User: The target is a tetratricopeptide repeat-containing protein from an unclassified Luteibacter, and the binder is a nanobody, numbered sequentially along its chain.

Target: MSTEPFVIDALRAISHDTIALVRLFEAGNYEDAAHCARRIVTLAHDARLMRVWSAAIVVQTTLARDDRAMPHPVDAGVVGLVEEVERASAALDSDSPGDDGPSPLHRESDLHITSF

Starting nanobody: QVQLQESGGGLVAAGGSLRLSCAASGNIFLIVEMGWYRQAPGKERELVASIDPDGITNYADSVKGRFTISRDNAKNTVYLAMASLKPEDTAVYYCAARSLRGYLFSPGGLGGMDYWGQGTQVTVSS

Folding the sequences together gives this model.
Amino acid sequence: MSTEPFVIDALRAISHDTIALVRLFEAGNYEDAAHCARRIVTLAHDARLMRVWSAAIVVQTTLARDDRAMPHPVDAGVVGLVEEVERASAALDSDSPGDDGPSPLHRESDLHITSF
Amino acid sequence: QVQLQESGGGLVAAGGSLRLSCAASGNIFLIVEMGWYRQAPGKERELVASIDPDGITNYADSVKGRFTISRDNAKNTVYLAMASLKPEDTAVYYCAARSLRGYLFSPGGLGGMDYWGQGTQVTVSS
């Protein structure tokens, strides 16, 4: 399927940036973490991974606040982003054998929820 | 979930070489570290070598200069090239992986590894 390599490459890049974001956030380097979030927003939008895109926007918004201390190293927005990236990746890996092929509209933006 | 399958273990004479392989499958995109641990009879499981997604490696002092960890991202496979093997290298070698979720929620266990292979026996005869 022609979209598989594009989405797989996008998820690989998003995953790399998500890992980097978490490490930078844990280290308190919120400026560089925000750069990671911005890249994830762009990559997810272009790949039509809209739940990942939405979760990355939440993280980007959280990191746009002033520099007062975050309440906890494990931020709810960051956890949500990790969960949505995992969900999108699992949708690629858990492909049902053969019977879901009639999804003629391969929506690149929404791997885990009902179409909208 | 992530599944890890080791191969390449066996019997080898001291001074010899072996190459272990670990193929990863499943939801592998958020794996933040893979590595090799070993456990000799009656001893605790110990880190041998690890590699992160950026290719940064870490080695136990006892294997530095003799063992090399590497990764083939296209095959989702991690290798341990073992040279100049000694009888004290005899152990069951386990492939292990650490996920980003496990990293976030780790209780502080050993290396934070969440997935383990079944192990492969390496026996070095004198």

Expert: All structures and effects described here come from computation, with no experimental measurement.

User: The first round makes L100I/R101K in the binder's CDR3. L100 rests against target T18, I19, V22 and V82, while R101 forms salt bridges with target E83 and E86. What happens?

Expert: Predicted binding is about the same, so the starting design remains the running best. I100 keeps target V22 and V82, and binder L30 picks up target T18. K101 meets target V82 and still pairs with E86, which may make the E83 bridge dispensable.

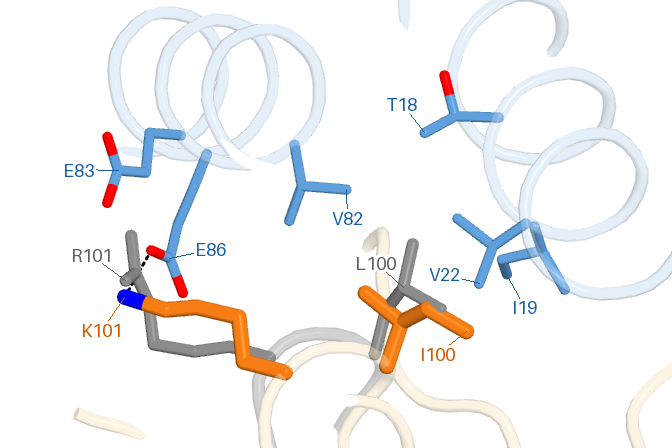
L100I/R101K by target T18, I19, V22, V82, E83 and E86, with old side chains gray, new ones orange and target residues blue. Only one of the repeated predictions is pictured each time, with dashes for its possible hydrogen bonds; the text follows the consensus of the predictions, so the two can differ.

User: What about F29L/Y103R? F29 in CDR1 touches target R12 and S89. Y103 lies against target V22 and hydrogen-bonds to E26.

Expert: Predicted affinity increases, making this the running best. L29 contacts target L11 and S89. R103 forms a salt bridge with target E26, despite sitting near the positive R23. Either substitution could be responsible.

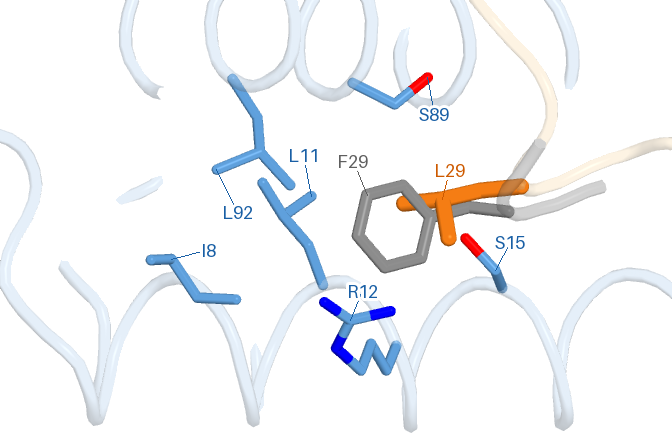
F29L among target L11, R12, S15 and S89.

User: Next is L29P/D52L. L29 touches target L11 and S89, while D52 in CDR2 currently has no stable partner.

Expert: This is predicted to bind worse and is dropped. The binder shifts, with P29 only grazing target E86 and T114, and L52 brushing R23 and F116. Binder N27 loses its hydrogen bond to the target E86 backbone. Proline may distort CDR1, or removing an acid near target R23 may be costly.

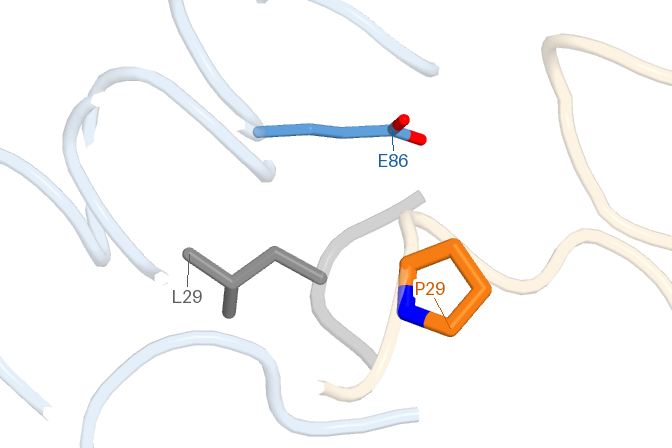
L29P near target E86, with the old binder overlaid on the new pose.

User: And P53D/F105R? P53 in CDR2 grazes target R23, and F105 in CDR3 leans on target V74.

Expert: Computed binding goes up, and both substitutions carry forward. Binder D53 and D52 each gain a salt bridge to target R23, while R105 has no lasting contact. Surrounding that arginine with acids is the likely benefit, though P53D is not tested alone.

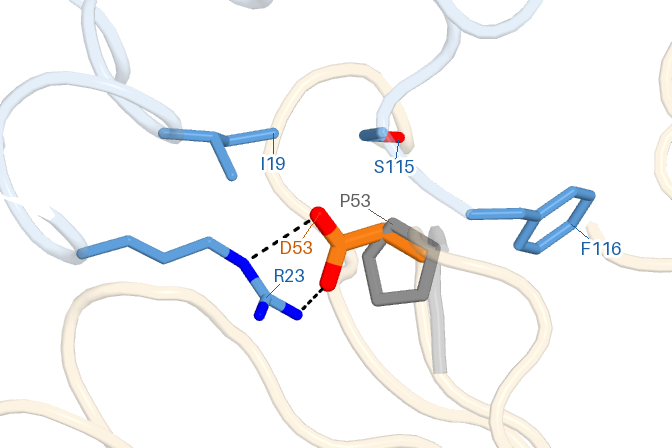
P53D near target I19, R23 and F116, with the old binder superimposed on the new pose.

User: What does L30F/L100I do? L30 in CDR1 sits against target S15, I19, V85 and E86, and L100 against target T18, I19, V22 and V82.

Expert: It is predicted to bind far more weakly, so both leucines stay. F30 adds target T18, but I100 loses T18 and V82, and binder N27 lets go of target E86, S89 and A90. The bulky ring may displace CDR1 while isoleucine covers the hydrophobic patch less fully.

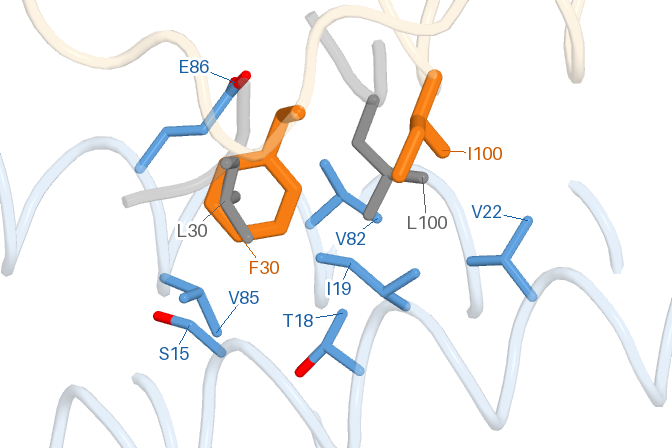
L30F/L100I against target S15, T18, I19, V22, V82, V85 and E86.

User: How about V32L/L100V? V32 in CDR1 contacts target I19, part of the patch under binder L100.

Expert: Predicted affinity decreases sharply, and the pair is discarded. L32 still touches target I19, but V100 holds only V22 and V82. Binder L30 reaches target T18 without rescuing the design. Valine is probably too short to span the patch, although extra bulk at binder position 32 could also hurt.

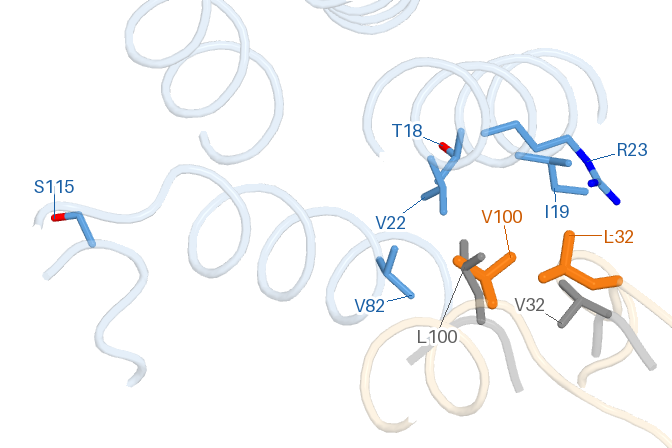
V32L/L100V beside target T18, I19, V22 and V82.

User: Now L29G/M34L/D53G/S99A. L29 touches target L11, D53 pairs with target R23, and S99 skims target E86. M34 makes no consistent contact.

Expert: Computed binding goes down steeply, and none is kept. The pose moves, G29 only brushes target S15 and I19, and the other new residues have no firm partners. Target R23 loses its bridges to binder positions 52 and 53. That loss, plus the flexibility of two glycines, plausibly explains the drop.

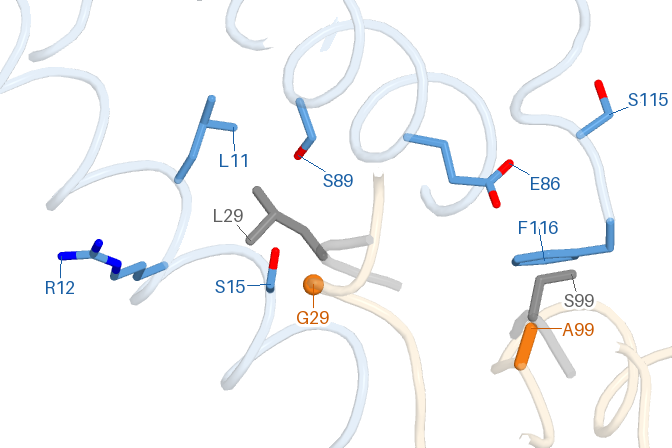
L29G/S99A with target L11, S15, E86 and S89.

User: What follows from G26N/L29Y/D54L/G55L? In CDR1, G26 grazes target D93 and L29 meets target L11. In CDR2, D54 bridges to target R23 and G55 has no partner.

Expert: The design is predicted to bind worse, so the running best stands. N26 rests on target D93 and L54 on target R23, while Y29 and L55 engage nothing steadily. The binder shifts, and its N27 loses target E86, S89 and A90, so a disturbed CDR1 may be the cause.

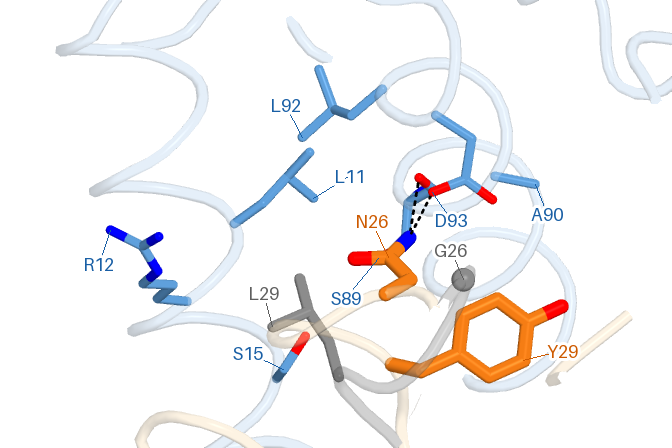
G26N/L29Y near target L11, S89, A90 and D93.

User: And N27M/R103W? N27 touches target S89 and A90, hydrogen-bonds to the E86 backbone, and uses its own backbone to bond to D93. R103 pairs with target E26.

Expert: This is predicted to diminish binding greatly and is set aside. In a shifted pose, M27 retains only the bond to target D93. W103 lies on target V22 and E26 with no salt bridge. Both substitutions give up polar interactions, and either may account for the loss.

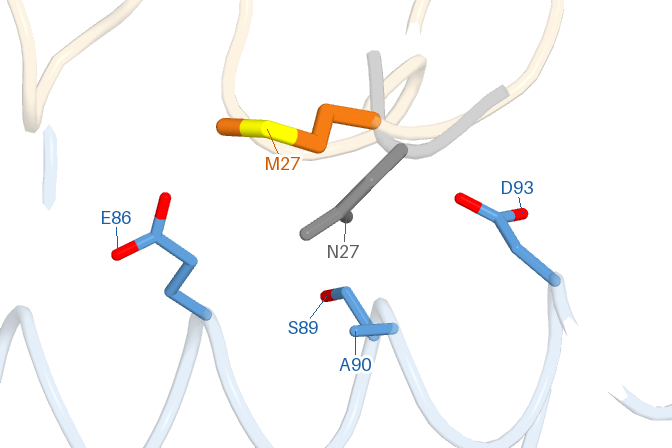
N27M beside target E86, S89, A90 and D93.

User: Next comes D54T/L104V/S106R/L110A. D54 bridges to target R23, and L104 in CDR3 covers target V22, V78, V79 and V82. S106 and L110 lack stable contacts.

Expert: It is predicted to bind more tightly and becomes the running best. T54 rests against target R23, V104 keeps target V22, V79 and V82, and R106 and A110 remain unengaged. These contacts do not explain the gain.

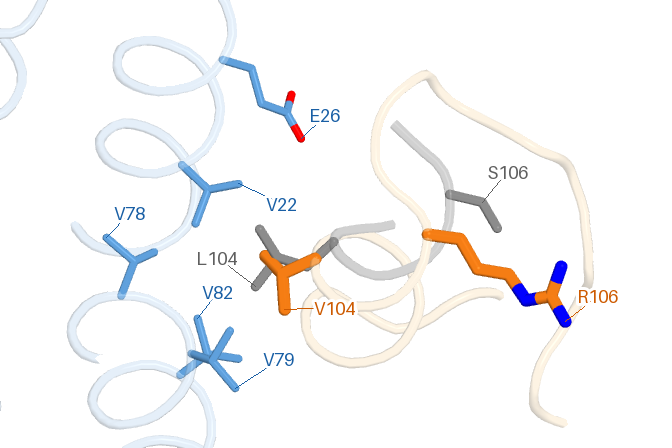
L104V/S106R with target V22, V78, V79 and V82.

User: What about L100I/P107S? L100 still spans target T18, I19, V22 and V82, and P107 lightly touches target P73 and V74.

Expert: Predicted affinity decreases, so neither carries forward. I100 loses target T18, and S107 has no regular contact. Isoleucine branches closer to the backbone and may fit less well. It is tolerated alongside R101K in the first round, however, so losing the rigid proline may matter too.

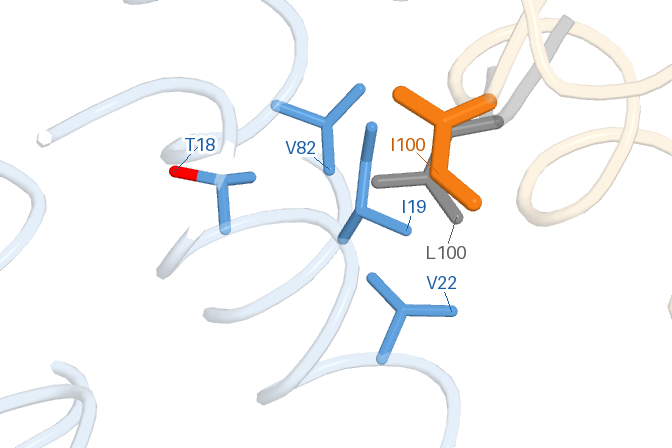
L100I against target T18, I19, V22 and V82.

User: How does N27S/I28T/D53R/V104L fare? N27 contacts target S89, A90 and D93, and I28 has no partner. D53 pairs with target R23, and V104 touches target V22, V79 and V82.

Expert: It is predicted to bind much worse and is rejected. The nanobody docks differently, with none of the new residues in stable contact. Leucine at binder position 104 is accommodated in earlier designs, so likelier causes are repulsion between binder R53 and target R23, and the loss of binder N27.

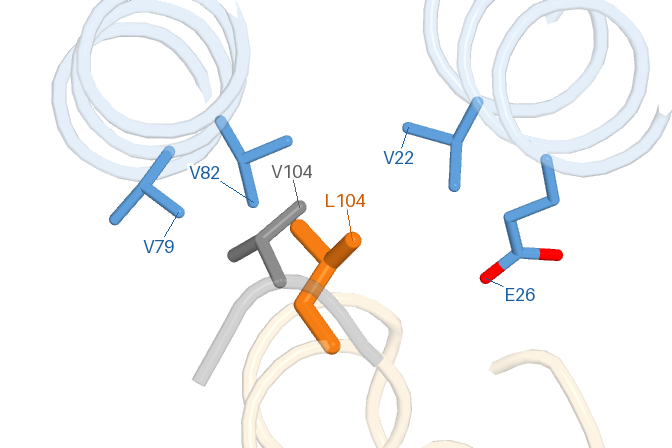
V104L near target V22, E26, V79 and V82.

User: And D53R/L100Y? D53 has its salt bridge to target R23, and L100 sits on target T18, I19, V22 and V82.

Expert: Computed binding goes far down, leaving the running best unchanged. No reliable pose emerges, so new contacts cannot be assigned. Arginine may repel target R23, and tyrosine may be too large for the leucine's site.

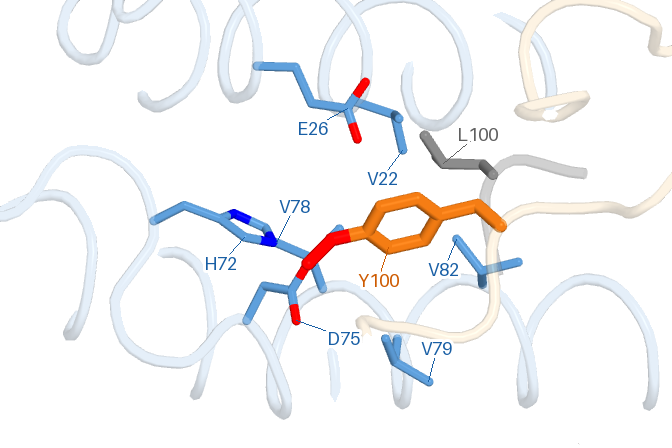
L100Y with target V22, E26, V78, V79 and V82.

User: What happens with I28Y/V32K? I28 has no settled contact, and V32 rests on target I19.

Expert: The pair is predicted to diminish binding severely and is not kept. The binder cannot be placed with confidence. Lysine would bring a positive charge beside the target's hydrophobic I19 and near R23, a plausible penalty, though I28Y may contribute.

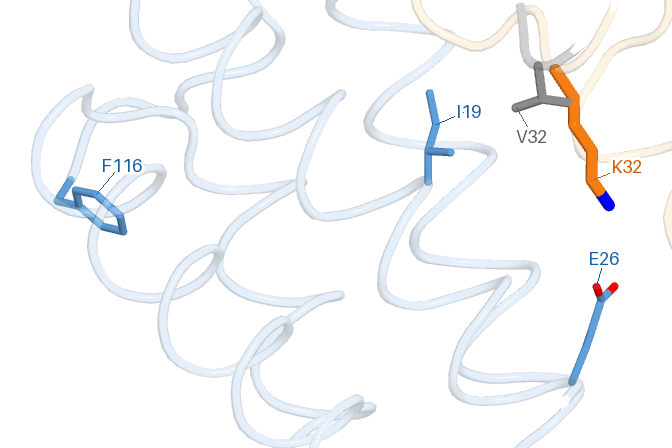
V32K with target I19, E26 and F116.

User: Now T54Q/R98Q. T54 lies against target R23, while R98 in CDR3 has no steady partner on the target.

Expert: Predicted affinity is essentially unchanged, and the running best stays. Q54 only skims target R23 and Q98 remains unengaged, suggesting that close packing at binder position 54 matters little.

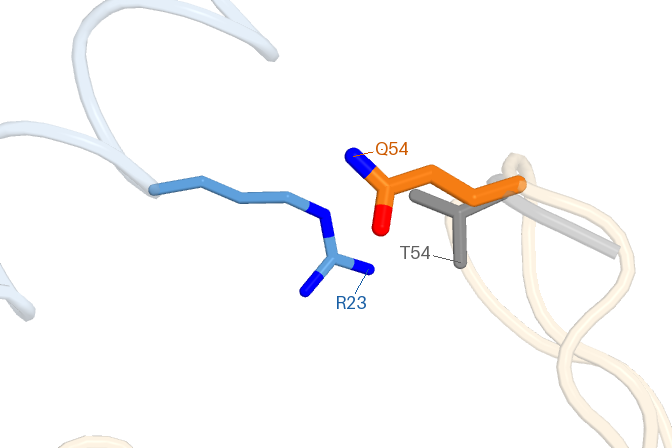
T54Q beside target R23.

User: What about R101L/R103Y? R101 forms a salt bridge with target E86, and R103 forms one with target E26, close to R23.

Expert: Computed binding stays about level, so neither is adopted. The pose shifts, and L101 lies against target V82, E83 and E86. Y103 touches target V22 and hydrogen-bonds to R23 and E26, while binder T54 leaves target R23. The new packing and hydrogen bonds may offset the lost salt bridges.

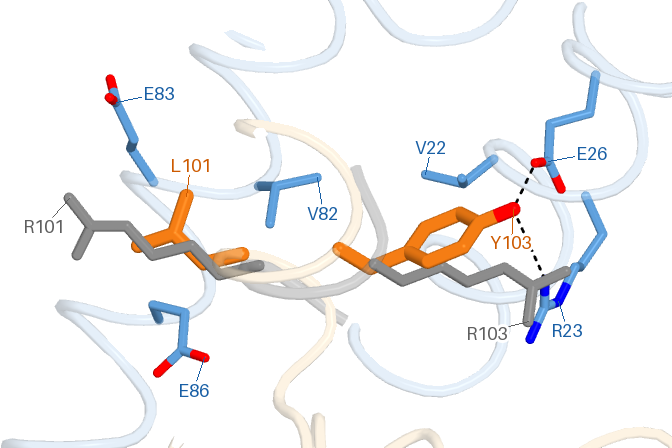
R101L/R103Y among target V22, R23, E26, V82, E83 and E86.

User: Which design is best overall?

Expert: The one from round ten, which carries F29L/P53D/D54T/Y103R/L104V/F105R/S106R/L110A. It is predicted to bind far better than the start, with a confidently modelled interface.

Final nanobody: QVQLQESGGGLVAAGGSLRLSCAASGNILLIVEMGWYRQAPGKERELVASIDDTGITNYADSVKGRFTISRDNAKNTVYLAMASLKPEDTAVYYCAARSLRGRVRRPGGAGGMDYWGQGTQVTVSS

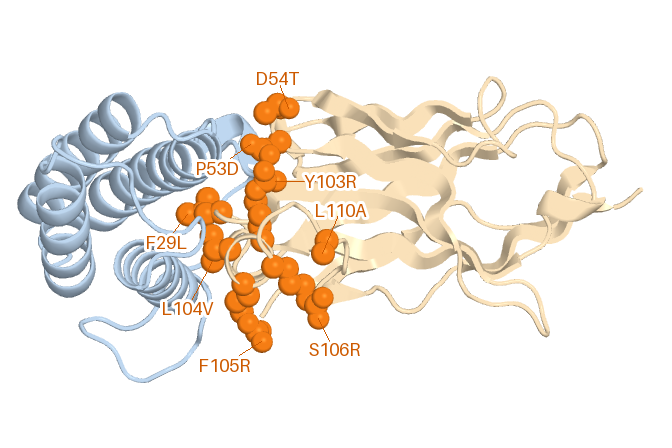
The final complex, with the target pale blue, the binder pale orange and side chains that differ from the start as orange spheres.

User: What does this target want from a binder?

Expert: The predictions favor medium-sized aliphatic side chains on the target's helical surface around I19, V22, V79, V82 and V85, supplied by binder L30, V32, L100 and V104. Leucine at binder position 100 covers its patch more fully than isoleucine or valine.

Around that core, they favor acids at binder positions 52 and 53 facing target R23, asparagine at 27 beside target S89, A90 and D93, and leucine at 29 against target L11. Binder position 54 needs no charge. Binder R101 and R103 pair with target E86 and E26, although leucine and tyrosine together serve about equally well. Binder I31, M34 and framework R71 and V78 also contact F116 at the target's tail, but their contribution is not isolated.

The predictions disfavor binders with arginine or glycine at 53, lysine at 32, aromatic rings at 30 or 100, valine at 100, proline, glycine or tyrosine at 29, or a replacement for N27. Each of these appears alongside other substitutions, so its individual cost is an inference.